Mutating a nanobody against a bacterial DUF4248 domain-containing protein

The target, a bacterial DUF4248 domain-containing protein: MENSLNQNKVWGWGELALMYFPNISQKSATMQLLKWIRVSDELVGQLEKSGWHPGKKYLTPRQKDYIVGHLGEP

The starting nanobody, numbered sequentially along its chain: QVQLQESGGGLEQPGGSLRLSCATSGVTFRFPLMGWYRQAPGKQRELVATFILRRNIKYADFVEGRFTISRDNAKNTVYLQMNGLRPEDTAVYYCHALELSPDSFEETDYWGQGTQVTVSS

Here is the predicted structure of the unmutated complex.
């Protein structure tokens, strides 16, 4: 199971979205990040299996690592 | 104003090989989908191969392991290596990129002008 053993930080969903899309509102950035995630059935599946759904405000380190692994570093 | 330019098409014999290139202008990493479609006369345009985000690749079933998509991010170029060509691969091949607008529900598909691949029968 993928796990971010080197980082225990709880990531804000909006915090991560603004790292990928920094020149727009947080609302727009979170909508854009979700649209990008939904392009990949694999990433959607990994997030859902790990318990993350749209509307949650925080990501576990593992959930953040799934997103970064598919999209690349912000 | 994204521009996609394909090259590398041509005439081949069955079993032959071609390498297609698609150069993009502008910004690296803007496209959650980027890859190749084809359209034969009288048929609908169909997916050949695409990158999905950074890590994943999808190939159409008819590719049957004969084609390989790759990219060089430093050159903003995507390639399609086509081996084991068959007459039914004859088509115009189009580079495709998907852009998602951050400020609306708009999706923009960018297409190149296409490059002809012809495999003799």
């Amino acid at each position: 199971m993928e796990n971010s053993l080197n980082q225990n930080k709880v990531w804000g969903w909006g915090e991560l979205a603004l790292m990928y899309f920094p020149n727009i509102s947080q609302k727009s950035a979170t909508m854009q990040l979700l649209k990008w995630i939904r392009v990949s059935d694999e990433l959607v599946g990994q997030l859902e299996k790990s318990g993350w759904h749209p509307g949650k405000k925080y990501l576990t380190p593992r959930q953040k690592d799934y997103i970064v692994g598919h999209l690349g570093e912000p | 104003q994204v521009q996609l330019q394909e090259s590398g098409g041509g005439l081949e014999q069955p079993g032959g090989s071609l390498r297609l290139s698609c150069a993009t202008s502008g910004v690296t990493f803007r496209f959650p989908l980027m890859g190749w479609y084809r359209q034969a006369p009288g048929k609908q345009r169909e997916l050949v191969a695409t990158f999905i985000l950074r890590r994943n690749i999808k190939y159409a079933d008819f590719v049957e392991g004969r084609f390989t998509i790759s990219r060089d991010n430093a050159k903003n170029t995507v390639y399609l290596q086509m081996n084991g060509l068959r007459p039914e691969d004859t088509a115009v091949y189009y580079c495709h990129a998907l852009e998602l607008s951050p400020d609306s529900f708009e999706e923009t598909d960018y297409w190149g002008q296409g490059t002809q691949v012809t495999v003799s029968s």

All structures and outcomes here are computed predictions, not laboratory measurements.

What does L53M+L100S, in CDR2 and CDR3, do to the starting nanobody? It is predicted to weaken binding greatly. In the parent, L53 rests against target V39, S40 and H70, while L100 lies against target K35 and W36 and hydrogen-bonds through its backbone to target Q32. The variant changes both hydrophobic side chains at once, cannot be placed reliably on the target, and is dropped.

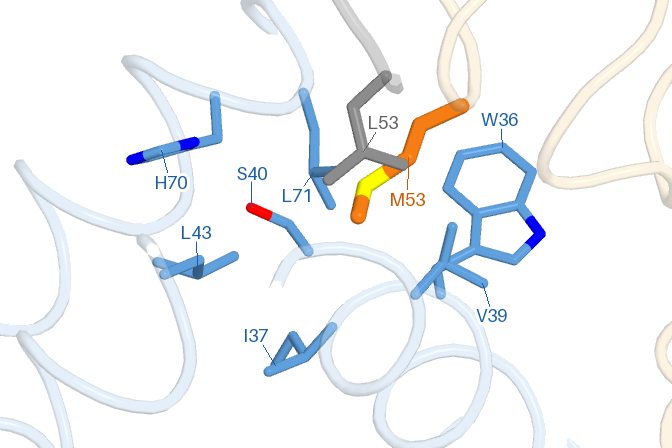
L53M near target W36, V39, S40 and H70, with the old side chain gray, the new one orange and target residues blue. Each close-up shows one of several predicted models, with close polar atoms joined by dashes; the text follows the consensus of the predictions, so the two can differ.

How does L53M fare alone? It too is expected to reduce affinity sharply. Even with L100 intact, no dependable binding arrangement emerges. Methionine is hydrophobic but longer and more flexible than leucine, which suggests that the target surface around V39, S40 and H70 selects for shape as well as greasiness.

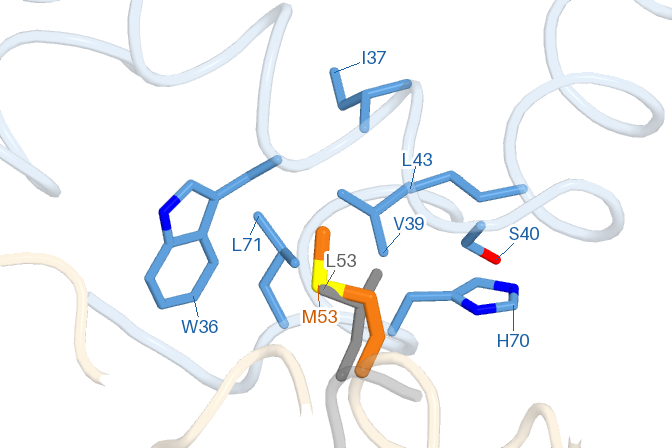
L53M beside target V39, S40, L43 and H70.

What follows from L33Y+R55G, in CDR1 and CDR2? The variant is predicted to bind far worse. The parent's L33 leans on target V39, and its R55 only grazes target G69 and H70. With the variant's position uncertain, either tyrosine's bulk or a glycine-loosened CDR2 could be responsible.

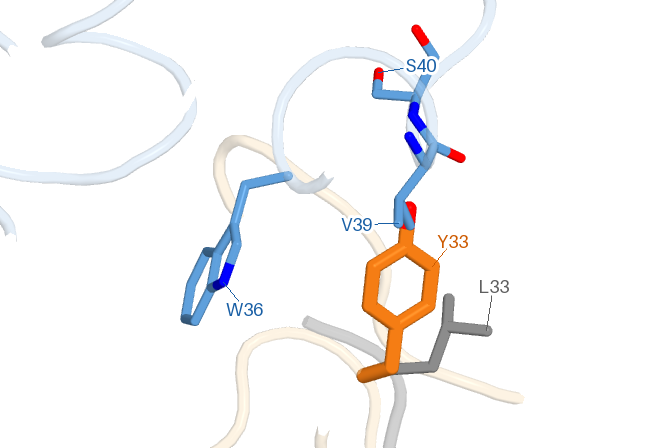
L33Y laid onto the parent's pose, with target W36, V39 and S40.

How does the nanobody respond to L53I in CDR2? Predicted affinity falls steeply. Leucine's fit against target V39, S40 and H70 gives way to a poorly defined complex. Isoleucine has the same atoms but branches closer to the backbone, so the position of the branch probably matters.

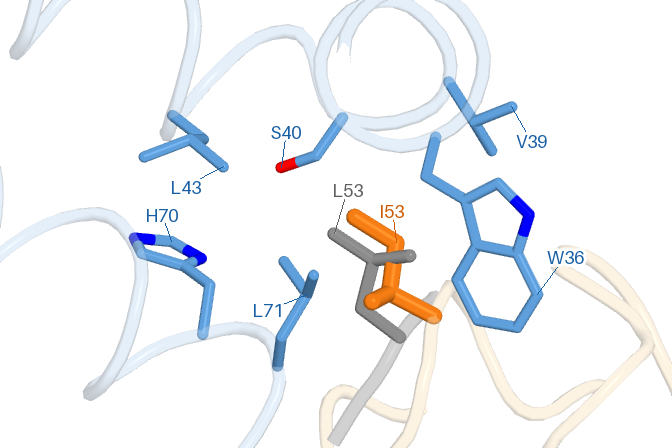
L53I among target W36, V39, S40 and H70.

What is the effect of R55S in CDR2? It is predicted to weaken binding severely. R55 merely brushes target G69 and H70, yet with serine the nanobody has no convincing placement. Such light contacts do not explain so large a loss.

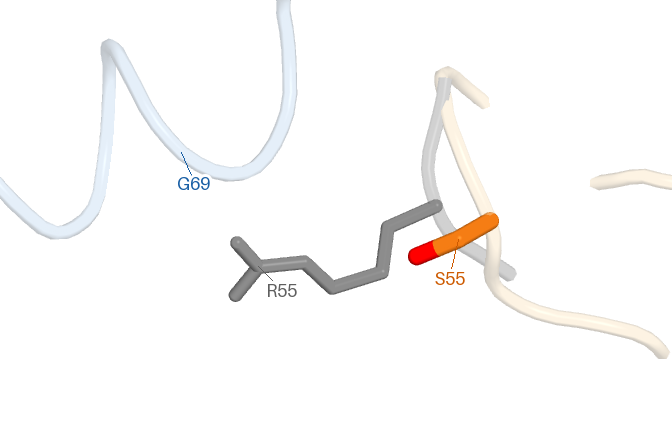
R55S near target G69.

What happens with L53G+S101A, in CDR2 and CDR3? Binding is expected to be much weaker. Glycine removes the side chain that meets target V39, S40 and H70, while alanine replaces a serine whose backbone hydrogen-bonds to target K35. The variant has no settled pose. Lost hydrophobic packing is a plausible cause, though this pair cannot isolate it.

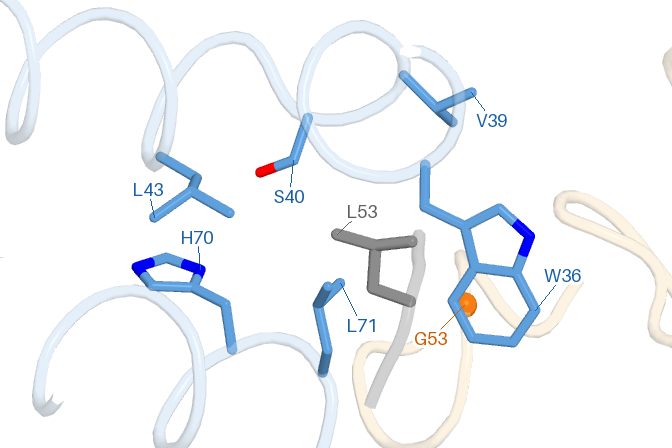
L53G with target V39, S40, H70 and L71.

How does the CDR2 pair I52L+L53F compare with the parent? It is predicted to bind much worse. Both original residues press against target V39 and S40, and L53 also reaches target H70. A shifted branch beside a large aromatic ring may fit this surface poorly, but the modelled complex is too uncertain to show how.

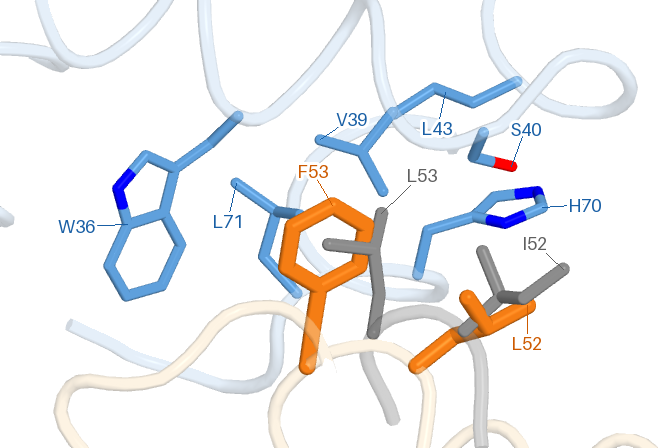
I52L+L53F beside target W36, V39, S40 and H70.

What comes of L33R+E106D, in CDR1 and CDR3? The pair is expected to enhance affinity, and this variant replaces the starting design as the parent. R33 keeps leucine's contact with target V39, plausibly through the hydrocarbon stretch of its side chain, and the nanobody's L53 now also meets target L71. Neither E106 nor D106 touches the target consistently. The gain cannot be assigned to either mutation alone.

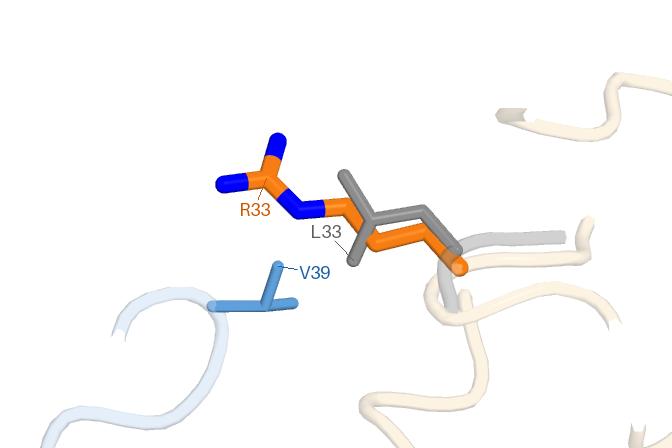
L33R next to target V39.

Where does P32I+I52L, in CDR1 and CDR2, lead? It leads to a large drop in predicted affinity. The parent's P32 sits against target W36 and V39, and its I52 against target V39 and S40. Both replacements are hydrophobic, yet the variant finds no reliable orientation, perhaps because the original shapes matter.

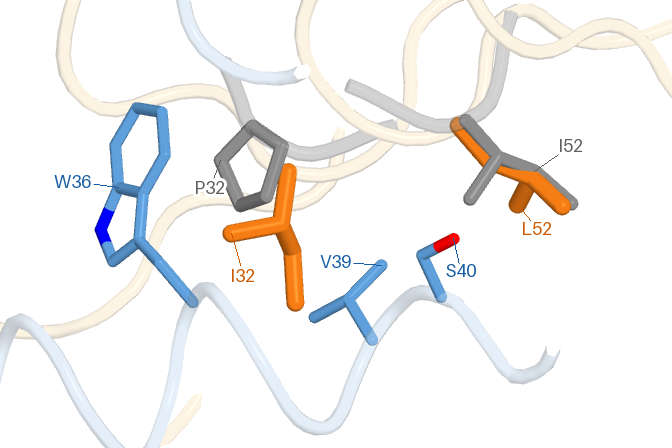
P32I+I52L laid onto the parent's pose, with target W36, V39 and S40.

What does P32Y+P102G do in CDR1 and CDR3? It is predicted to weaken binding greatly. In the parent, P32 contacts target W36 and V39, and P102 contacts target Q32. Removing both prolines could loosen the loops as well as alter their packing, although the new contacts cannot be read with confidence.

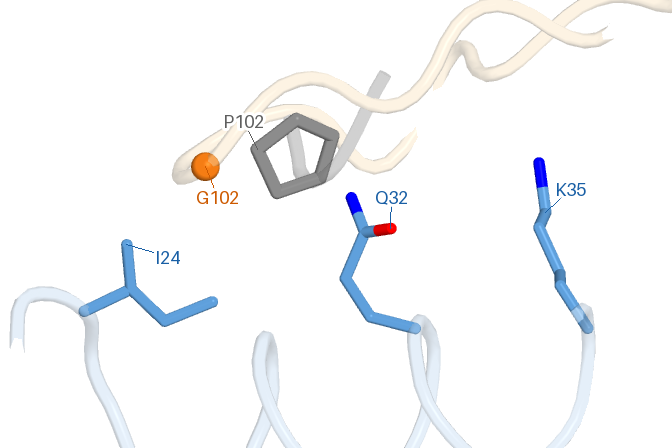
P102G near target I24, Q32 and K35.

How does S101P in CDR3 fare? It is predicted to strengthen binding and is carried forward. The backbone hydrogen bond to target K35 survives, since it needs no serine hydroxyl, and the nanobody's D103 gains a hydrogen bond to target S28. Proline restricts backbone rotation, so it may hold the loop in a shape that suits this helical part of the target.

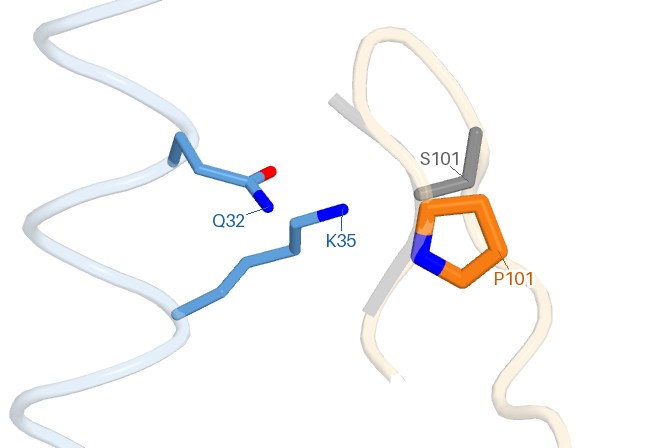
S101P with target Q32 and K35.

What happens when CDR3 takes P101D+D103Q? Expected affinity is far lower. D101 lacks proline's backbone hydrogen bond to target K35 and only skims target Q32. Q103 gives up the hydrogen bond to target S28 without finding a lasting partner. The nanobody's F105 gains contact with target K35, but that apparently cannot make up for the losses.

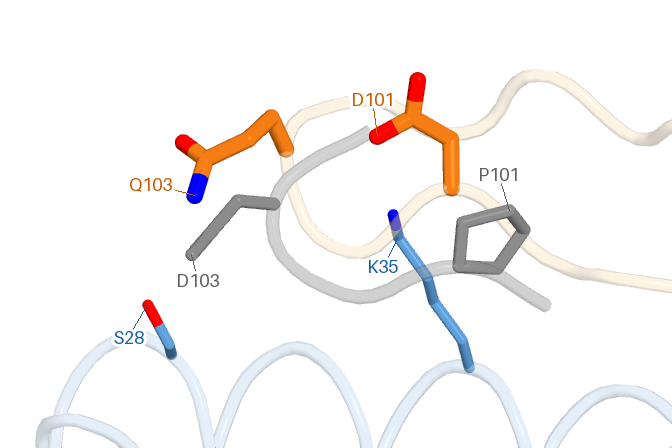
P101D+D103Q near target S28 and K35.

What is the result of P32N+I52P, in CDR1 and CDR2? The variant is predicted to bind far worse. The parent's packing across target W36, V39 and S40 is replaced by no clear binding mode. Polar asparagine may suit that largely hydrophobic patch poorly, and proline may distort CDR2, but their effects are not separated.

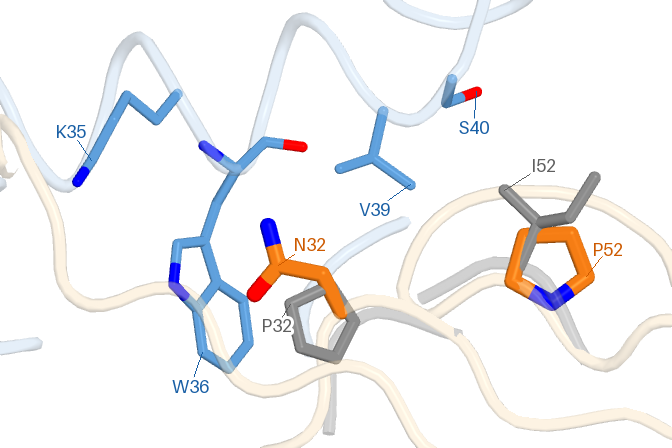
P32N+I52P laid onto the parent's pose, with target K35, W36, V39 and S40.

How does R33K+D109H, in CDR1 and CDR3, compare with the parent? It is predicted to bind better and becomes the new parent. By this stage R33 both rests on target V39 and hydrogen-bonds to its backbone, whereas K33 keeps only the packing. Nanobody position 109 has no persistent target contact before or after, so the contacts leave the gain unexplained.

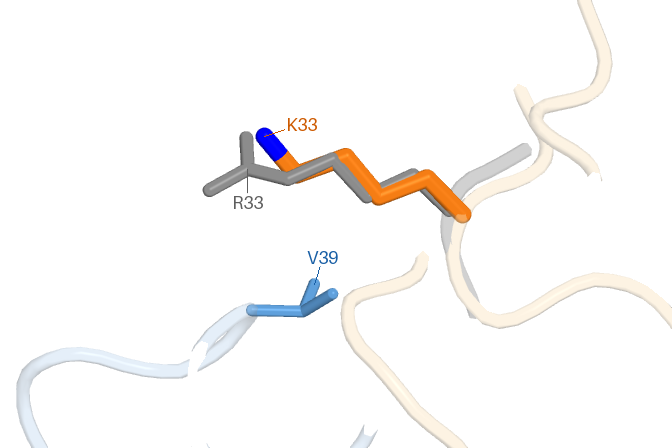
R33K beside target V39.

What does L53I in CDR2 do in this parent? It is expected to reduce affinity sharply. Isoleucine retains target W36, V39, S40 and L71 but loses H70. The nanobody's R54 loses its backbone hydrogen bond with target H70 and its contact with target G72, and its N56 no longer bonds to target E42. Instead, R54 meets target W36, and neighboring R55 meets target L71 and G72. A small change in branching thus seems to shift much of CDR2.

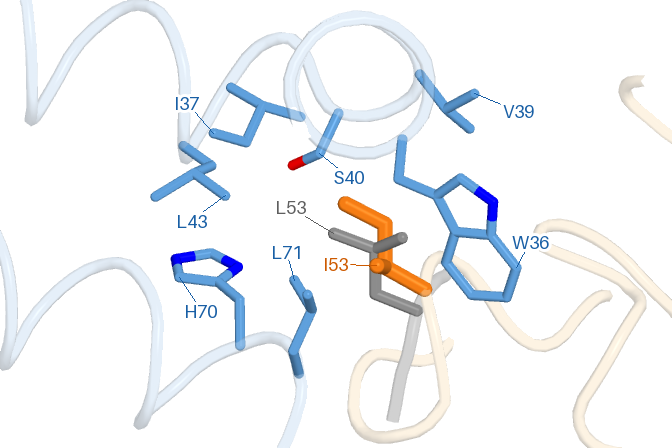
L53I among target W36, V39, S40, H70 and L71.

And how does L53G fare alone? Predicted binding is much weaker. Leucine spans target W36, V39, S40, H70 and L71, whereas the glycine variant cannot be positioned reliably. With no accompanying mutation, the loss traces to this CDR2 position, probably through missing packing or a floppier loop.

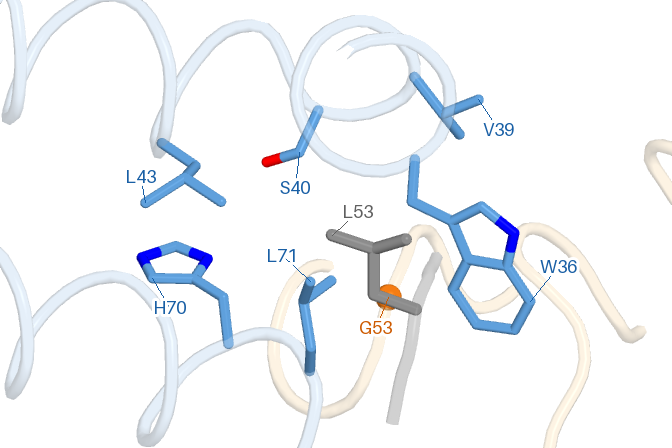
L53G with target W36, V39, S40, H70 and L71.

What follows from P102V+F105D in CDR3? The pair is predicted to strengthen binding and is kept. P102 lies against target Q32, whereas V102 meets target I24, a loop residue and a natural hydrophobic partner for valine. Neither the parent's F105 nor the new D105 holds a stable target contact, and aspartate may be more comfortable in water. Either mutation could contribute.

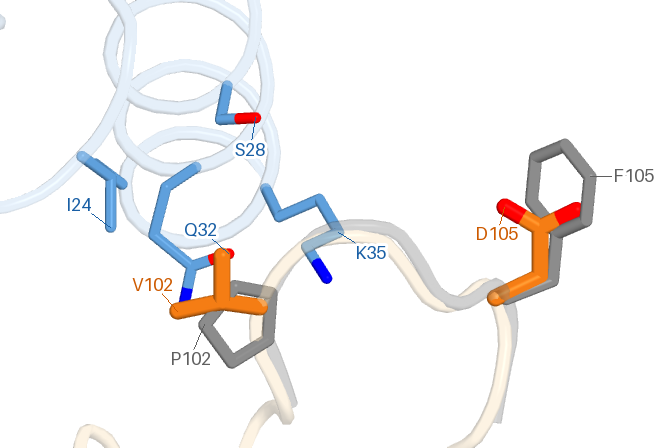
P102V+F105D near target I24, S28, Q32 and K35.

The best design overall carries L33K+S101P+P102V+F105D+E106D+D109H and is predicted to bind far better than the starting nanobody, with a confidently modelled interface.

Its sequence is: QVQLQESGGGLEQPGGSLRLSCATSGVTFRFPKMGWYRQAPGKQRELVATFILRRNIKYADFVEGRFTISRDNAKNTVYLQMNGLRPEDTAVYYCHALELPVDSDDETHYWGQGTQVTVSS

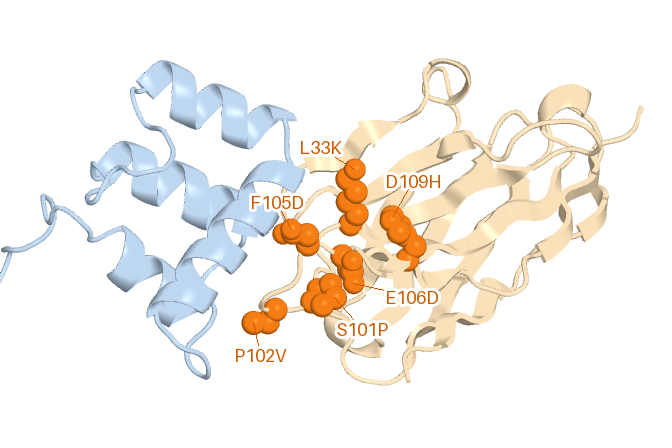
The final complex, with the target pale blue, the nanobody pale orange and side chains that differ from the start shown as orange spheres.

The predictions favor a binder that fits closely around target W36, V39, S40, H70 and L71. Leucine at binder position 53 is the clearest preference, as methionine, isoleucine and glycine each greatly reduce predicted affinity. The binder's compact P32 and branched I52 complete this packing, although they are only ever mutated in pairs. At the edge, binder R54 pairs its backbone with that of target H70, and binder N56 hydrogen-bonds to target E42 and H70. Binder position 33 accommodates a long, positively charged side chain against target V39, and arginine is favored at 55 despite its slight contact.

In CDR3, the predictions favor proline at 101 within a loop that offers backbone hydrogen bonds, from L100 to target Q32 and from P101 and S104 to target K35. The loop's hydrophobic L100 covers target K35 and W36, its V102 meets target I24, and its polar D103 bonds to target S28. They argue against reshaping the binder's side chains at 32, 52 and 53, shortening its R55, or giving up CDR3's hydrogen bonds to target K35 and S28.